# Designing a Minibinder Against a DUF2513 Domain: Residue by Residue

The surface this binder covers is mostly helical, edged by loops, and mixes greasy patches with charged and aromatic side chains. It belongs to a DUF2513 domain-containing protein from *Haematobacter missouriensis*.

Target sequence: MKERRCEAWTCCDSLALPPSLVSRLRWSETMKKDDECFRQLMFELEAGEDWVHYISLDEGDYASEKRYYHALMLADAGALEVSGKHSDHFRIRDQGYTLLAVMRDANAWGKVKAGAKAAGGYGARALLAAAEAYAVARVKQHLGLPLS

The binder is a 93-residue helical minibinder.

Starting binder sequence: SEEELEREVDSWQFDLETLLALARRDPERYAGLFPAAVRRIAPPGDPEAEALIAYMRDALESGRRLGPRERREFRRIIRAFVRARLERRRAAS

A model of the two together, with the target as the first chain:
């Protein structure tokens, strides 16, 4: 969807939609999860020296909003822990490191994305569940542990 | 080669972190498995294997989450274990 600047002539009697409704429609139309946004965000968090990372929500900046809400989706799924007065401090949980390990291996990442989609799941919760199932099956096979 | 080493270290770190996470969530089922698994594939008394087991046991018993600093330390211990294992394989061929 093209982002447009305000039309040069916003006349009250010719407005099709109020500006606040247009903003809400944009967000409701862009509720899609972006798997590569999840992947890049996790890599960025892993590269940091600190336990806790600040991810600000800059309202009106689409890239900032997309990044912030993807971090919240990962937190809701259990891959990240969110904290702070404004819910803007993030740290990676143990389950998040499992997801990262999958994400670093392009073949594993491809299989996990396909598995989450095939199971009818979408978003961070489905990816995390598929990544954990993949990792558990792999470690049991690699280390000779009982399956299931 | 150093490339082979880092690939093996990546693979081992993936599996050992997964096993540690499983042991934290279900200790009755998984907590005893990582010492047994590591000892199965290492010579008796291998100092790198015992250091790895000790690290994992401490991480599990303390309940501490492994932040970036702790994960780098874990990787260093894993690398020592993997390097010793690769050297033994080359010496046995």

In the starting model, the binder's helix 1 does much of the work. Its W12 lies against target H142 and L143, F14 fills a patch formed by target A101, V102, Y134, A135 and R138, and D15 forms a salt bridge with target R138. At the other end, binder R65 and P68 rest on target W51, while binder R71 pairs with target E46. Structures and outcomes alike are computed by a prediction model; no experiment has confirmed any of them.

## 1. R65->K, R71->V, R72->H

Versus the incumbent, the mutant with R65->K, R71->V and R72->H is predicted to bind worse, so the starting design stays. In the incumbent, loop residue R65 sits on target W51, and R71, in helix 4, pairs with target E46 and touches Y97. R72 has no lasting target contact. The mutant's pose is too uncertain to compare contacts. Valine cannot keep R71's charge pairing, which may contribute, but the three mutations are not separated.

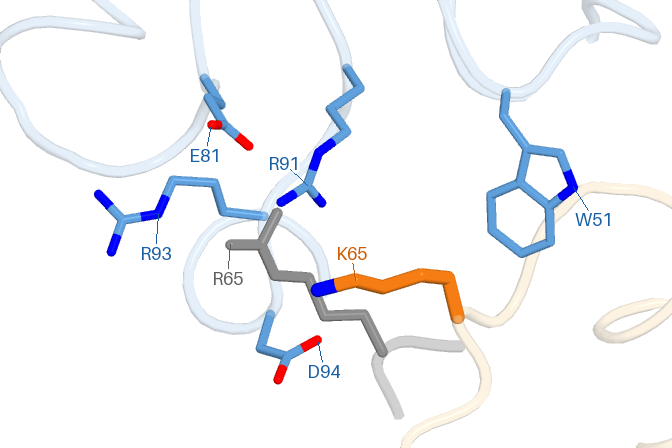
Close-up of R65->K, with the old side chain gray, the new one orange, and target residues W51, E81, R91, R93 and D94 blue. Dashes in these pictures mark polar contacts in a single prediction; the text counts only contacts that most of the models share.

## 2. L19->E

By the model's reckoning, the L19->E mutant is a far weaker binder than the incumbent, which is retained. L19, in helix 1, only grazes target V139, L143 and L145. No reliable pose emerges for the mutant, but with a single mutation the predicted loss belongs to this position. The likely reason is that glutamate brings a negative charge to a greasy patch that offers it no obvious partner.

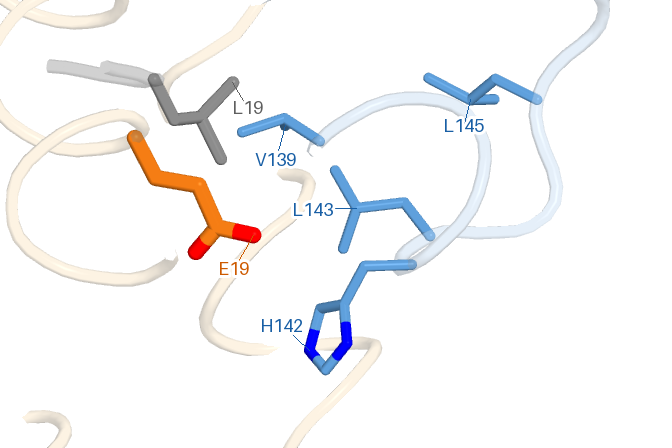
Close-up of L19->E beside target residues V139, H142, L143 and L145.

## 3. E17->W, L19->E, A37->K, E70->M

The next mutant carries E17->W, L19->E, A37->K and E70->M, and is predicted to underperform the incumbent by a wide margin. The incumbent stands. Its A37, in helix 2, nestles against target L143 and L145; E17 (helix 1) and E70 (helix 4) make only glancing contact with target Y97 and W51. The model gives no dependable view of the new contacts. L19->E is already predicted to be very damaging alone, so the other three cannot be judged here.

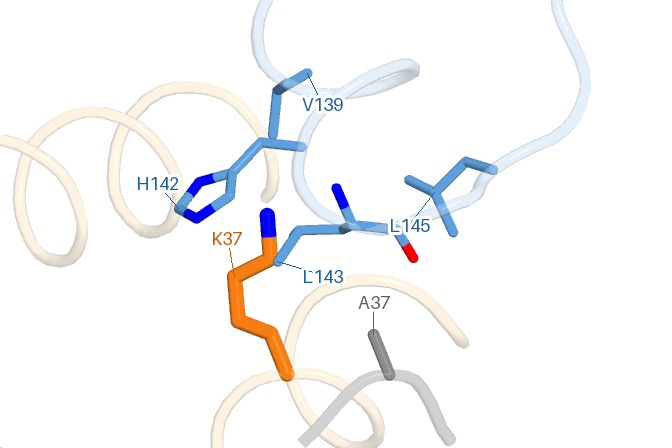
Close-up of A37->K, laid onto the earlier design's pose, with target residues V139, H142, L143 and L145.

## 4. S11->A, R40->I, R65->Y

In the presence of S11->A, R40->I and R65->Y, predicted binding to the target appears diminished, and the incumbent is kept. There, S11 in helix 1 hydrogen-bonds to target R138, the R40 side chain in helix 2 hydrogen-bonds to the backbone of target L143, and R65 covers target W51. The mutant's interface is not resolved with confidence. Alanine and isoleucine cannot make the side-chain hydrogen bonds they replace, a plausible but unproven cause.

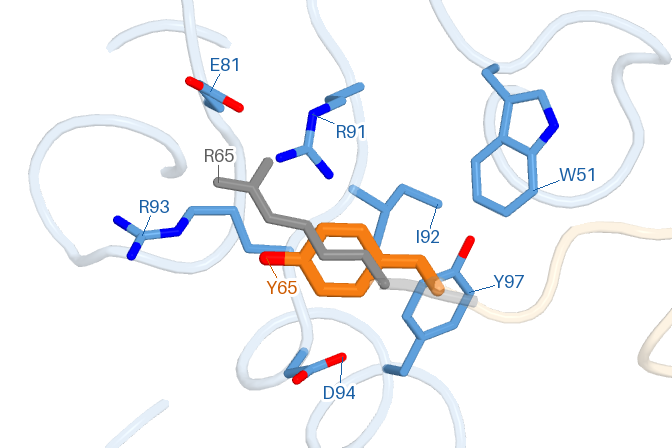
Close-up of R65->Y with target residues W51, E81, R91, I92, R93, D94 and Y97.

## 5. R40->K

Comment attached to R40->K: by prediction, it seems not to matter for binding. The incumbent remains, with arginine at 40. Lysine keeps the positive charge but loses the hydrogen bond to the backbone of target L143 and finds no stable replacement. The inference is that this hydrogen bond adds little on its own.

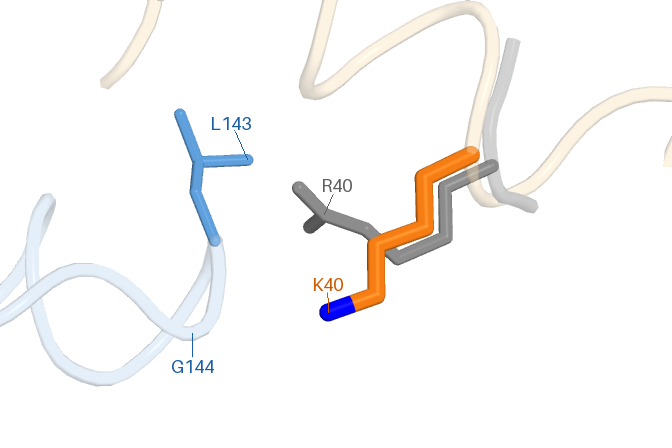
Close-up of R40->K beside target residues L143 and G144.

## 6. D15->N, T18->F, A21->N, E70->L

Introduce D15->N, T18->F, A21->N and E70->L together and what you get is a large predicted decline in binding; the incumbent holds. All but E70 lie in helix 1. D15 pairs with target R138 and hydrogen-bonds to H142, T18 rests on target A135 and V139, and A21 just reaches D94. The mutant's contacts cannot be read reliably. Phenylalanine may be too bulky for threonine's place, but nothing here isolates it.

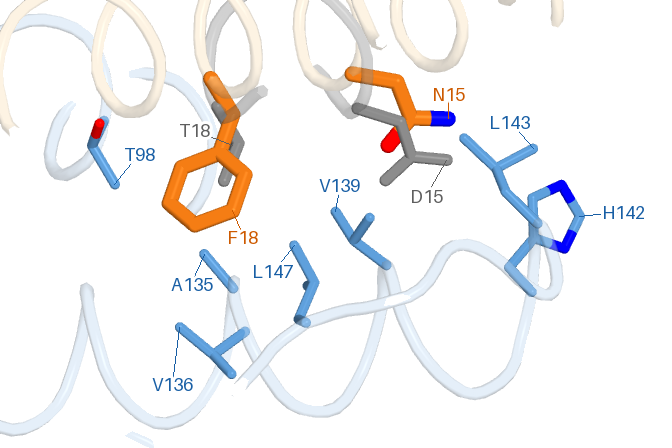
Close-up of T18->F and D15->N with target residues T98, A135, V136, V139, H142, L143 and L147.

## 7. W12->Y, D15->S, R64->V

Versus the incumbent, the mutant with W12->Y, D15->S and R64->V is predicted to bind better, and it becomes the new incumbent. Y12 keeps W12's contacts with target H142 and L143. S15 gives up the salt bridge with target R138 but retains the hydrogen bond to H142 and touches V139 and L143. Loop residue 64 meets nothing steadily before or after. S11 also loses its hydrogen bond to R138. Apparently the interface can spare these polar links to R138, though credit for the gain remains shared.

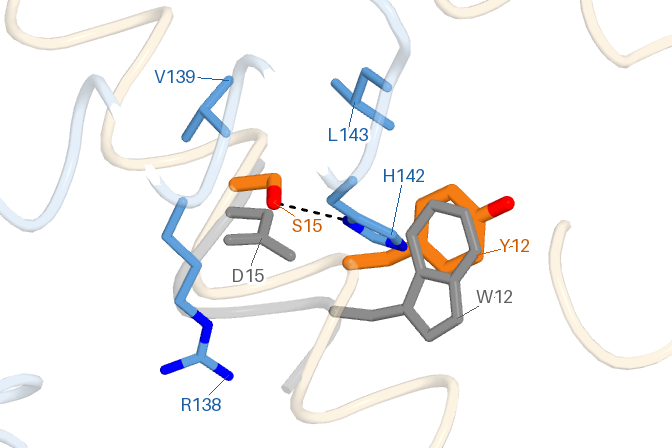
Close-up of D15->S and W12->Y with target residues R138, V139, H142 and L143.

## 8. R25->V

By the model's reckoning, the R25->V mutant is a stronger binder than the incumbent, and it takes over that role. R25, in helix 1, forms a salt bridge with target E132; V25 instead contacts target D94 and Q95. The binder's pose shifts too: E17 gains a salt bridge with target R104 and A21 meets Y97, while R65 loses its salt bridge with E81 and its uncomfortable closeness to R91. The benefit may therefore come from the resettled pose as much as from valine itself.

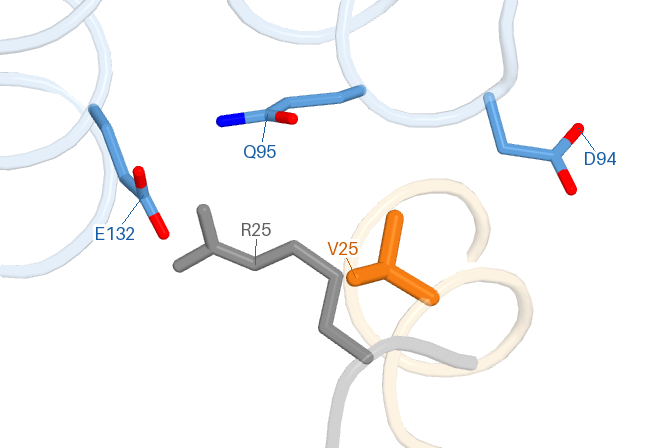
Close-up of R25->V with target residues D94, Q95 and E132.

## 9. A21->N

This mutant carries A21->N, which is predicted to outperform the incumbent, and the mutation is carried forward. Residue 21 of helix 1 touches target Y97 both before and after. R65 now reaches Y97 as well, but R24 loses its salt bridge with target D94 and R65 a hydrogen bond to the backbone of G48. These contacts do not clearly explain the gain; asparagine's added polarity beside a tyrosine is one possibility.

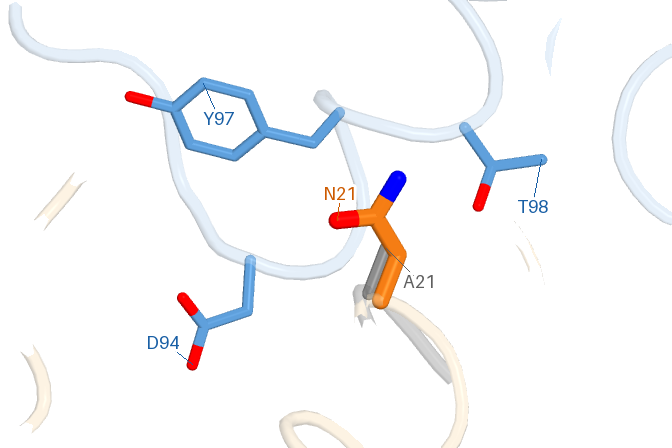
Close-up of A21->N with target residues D94, Y97 and T98.

## 10. F14->I, L19->A, R29->K, A37->E

In the presence of F14->I, L19->A, R29->K and A37->E, predicted binding appears greatly diminished, and the incumbent stays. F14 had filled the patch around target A101, V102, Y134, A135 and R138; I14 holds none of it steadily. A19 keeps V139 but drops L145, while E37 moves from L145 towards K140. Residue 29 is marginal throughout. The pose shifts as well. Loss of aromatic bulk at 14 is a reasonable suspect, not an isolated cause.

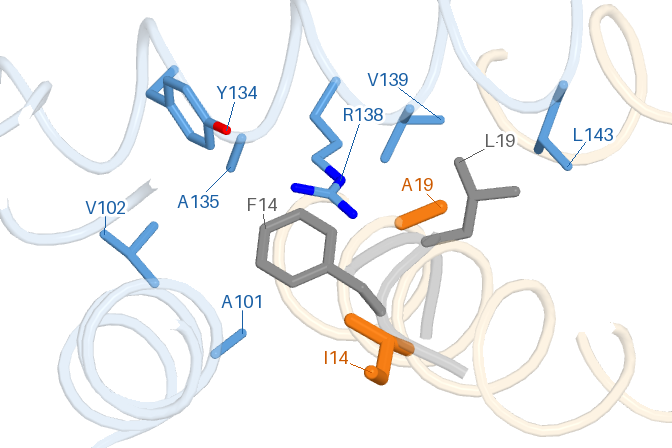
Close-up of F14->I and L19->A with target residues A101, V102, Y134, A135, R138, V139 and L143.

## 11. S15->A, N21->P, V25->R

Comment attached to S15->A, N21->P and V25->R: together they seem to hurt binding badly, by prediction, so the incumbent continues. A15 loses the hydrogen bond to target H142. P21 still meets Y97, and R25 regains the salt bridge with target E132, yet F14 loses A101 and Y12 loses H142. Proline tends to disrupt helices, and residue 21 lies within one, so it may be responsible; the trio leaves that open.

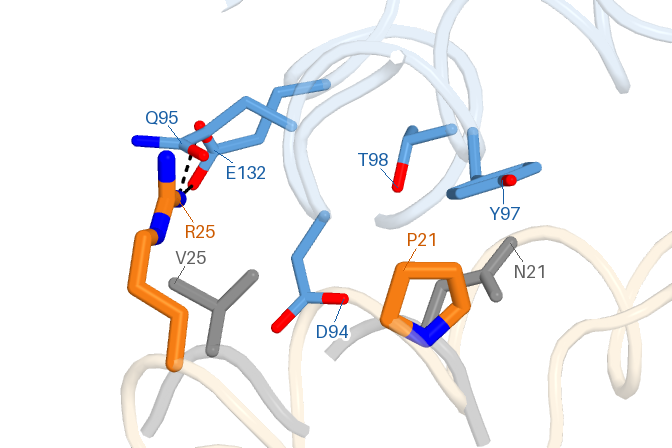
Close-up of N21->P and V25->R with target residues D94, Q95, Y97, T98 and E132.

## 12. S11->A, E17->S, T18->V, A59->L

Introduce S11->A, E17->S, T18->V and A59->L and what you get is a predicted improvement in binding; this mutant becomes the incumbent. V18 keeps threonine's contacts with target A135 and V139, and being more greasy may suit them better. S17 gives up the salt bridge with target R104. A11 stays peripheral, and L59, in helix 3, has no steady target contact. Elsewhere, N21 gains a hydrogen bond to target T98 and R24 recovers its salt bridge with D94. No single mutation can claim the gain.

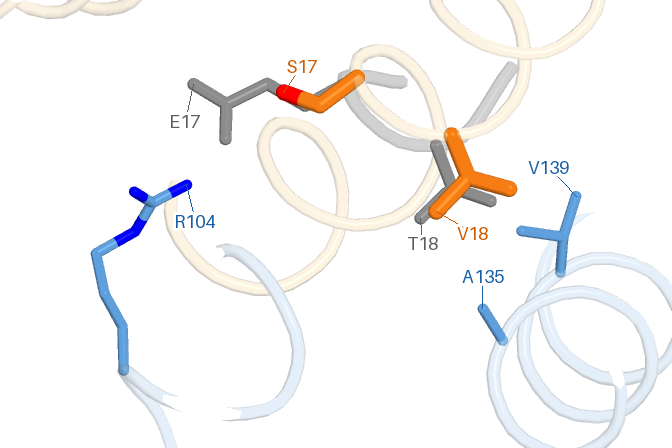
Close-up of T18->V and E17->S with target residues R104, A135 and V139.

## 13. A11->D, F14->L, L19->F, R71->S

Versus the incumbent, the mutant with A11->D, F14->L, L19->F and R71->S is predicted to bind far worse, and the incumbent is unchanged. D11 gains a salt bridge with target R138 but sits near the like-charged D105. L14 loses A135 and R138, F19 loses V139, and S71 loses the salt bridge with E46. The new charge pair evidently does not offset the combined damage, whose source stays unresolved.

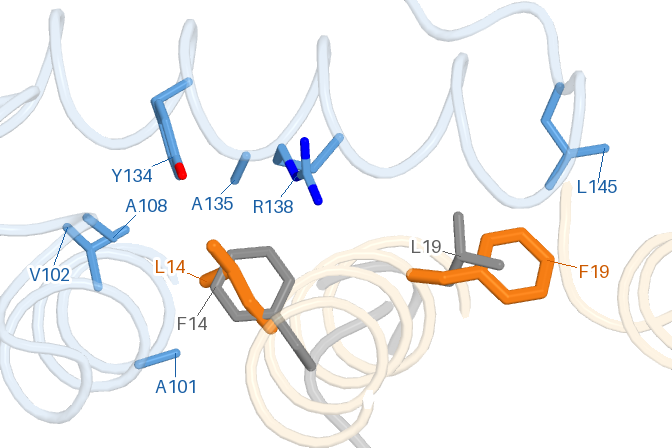
Close-up of F14->L and L19->F with target residues A101, V102, A108, Y134, A135, R138 and L145.

## 14. R65->E

By the model's reckoning, the R65->E mutant is a far weaker binder than the incumbent, which is retained. The R65 side chain hydrogen-bonds to the backbone of target L45, E46, G48 and D50 and covers W51. E65 instead forms salt bridges with target R91 and R93, close to the like-charged D94, and the pose shifts. With one mutation, the predicted loss traces to this position: reversing the charge gives up a network that the new salt bridges seem unable to replace.

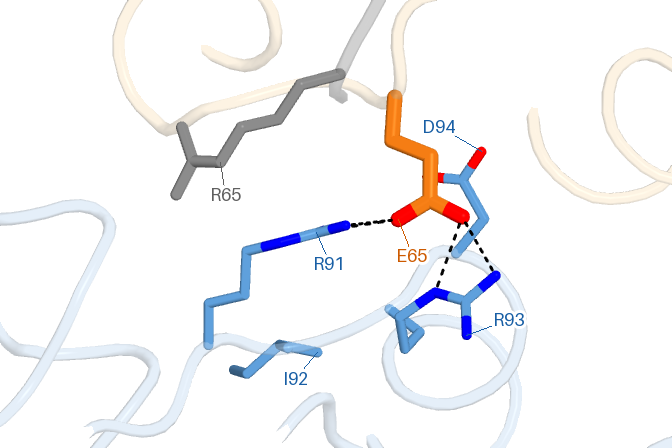
Close-up of R65->E, the old binder laid onto the new pose, with target residues R91, I92, R93 and D94.

## 15. N21->D, L22->M, R40->I, R65->D

The next mutant carries N21->D, L22->M, R40->I and R65->D, and is predicted to underperform the incumbent by a wide margin; it is not adopted. D65 trades the backbone hydrogen bonds for salt bridges with target R91 and R93, much as glutamate does. D21 keeps the hydrogen bond to T98 but lies near the like-charged D94. I40 loses its partner, and M22 touches V136. The charge reversal at 65 is a likely contributor, though not isolated here.

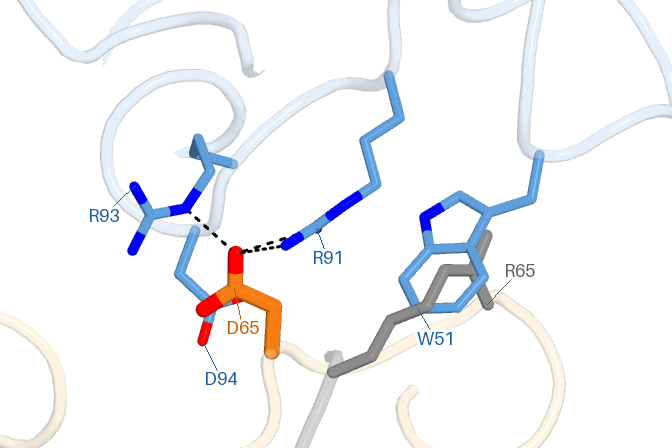
Close-up of R65->D, the old binder laid onto the new pose, with target residues W51, R91 and D94 and R93.

## The best design

The overall best is the mutant that combines W12->Y, D15->S, R64->V, R25->V, A21->N, S11->A, E17->S, T18->V and A59->L. It is predicted to bind far better than the starting design, through a confidently modelled interface.

Final binder sequence: SEEELEREVDAYQFSLSVLLNLARVDPERYAGLFPAAVRRIAPPGDPEAEALIAYMRDLLESGVRLGPRERREFRRIIRAFVRARLERRRAAS

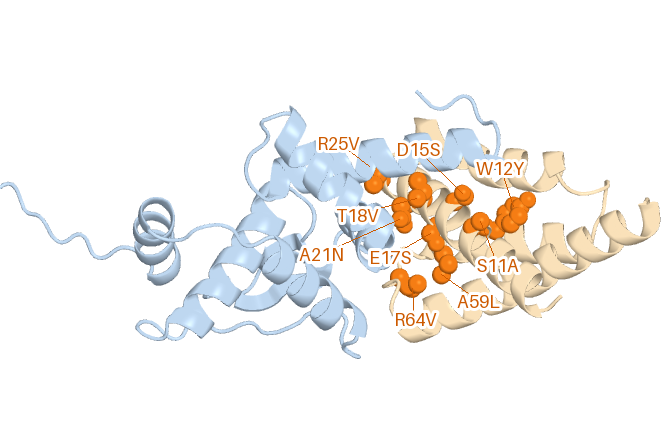
The whole final complex, with the target pale blue, the binder pale orange, and side chains that differ from the start shown as orange spheres.

## What this target wants from a binder

The predictions favor a largely greasy helix 1. Phenylalanine at 14 is worth keeping for the A101, V102, Y134 and A135 patch, since both aliphatic replacements appear only in much weaker combinations. Leucine at 19 suits V139 and L145; glutamate there is predicted to be very harmful alone, while alanine and phenylalanine were tried only in failing groups. Tyrosine at 12, serine at 15 and valine at 18 fit the best design, though their separate contributions are unknown.

Further along the helix, valine at 25 and asparagine at 21 each bring a predicted gain alone. Proline or aspartate at 21 looks unpromising, with the doubt that attaches to grouped mutations.

At the other end, position 65 wants arginine: its long, positively charged side chain can reach the target's backbone around L45 to D50. Glutamate is predicted to be costly there, and aspartate, lysine and tyrosine occur only in losing groups. Arginine at 71, facing E46, also seems worth keeping, on less certain evidence. Position 40 is more forgiving, at least of lysine.

Above all, the predictions advise against putting negative charge at 19 or 65, and against counting salt bridges as progress: several appear in weaker mutants, and some disappear from better ones.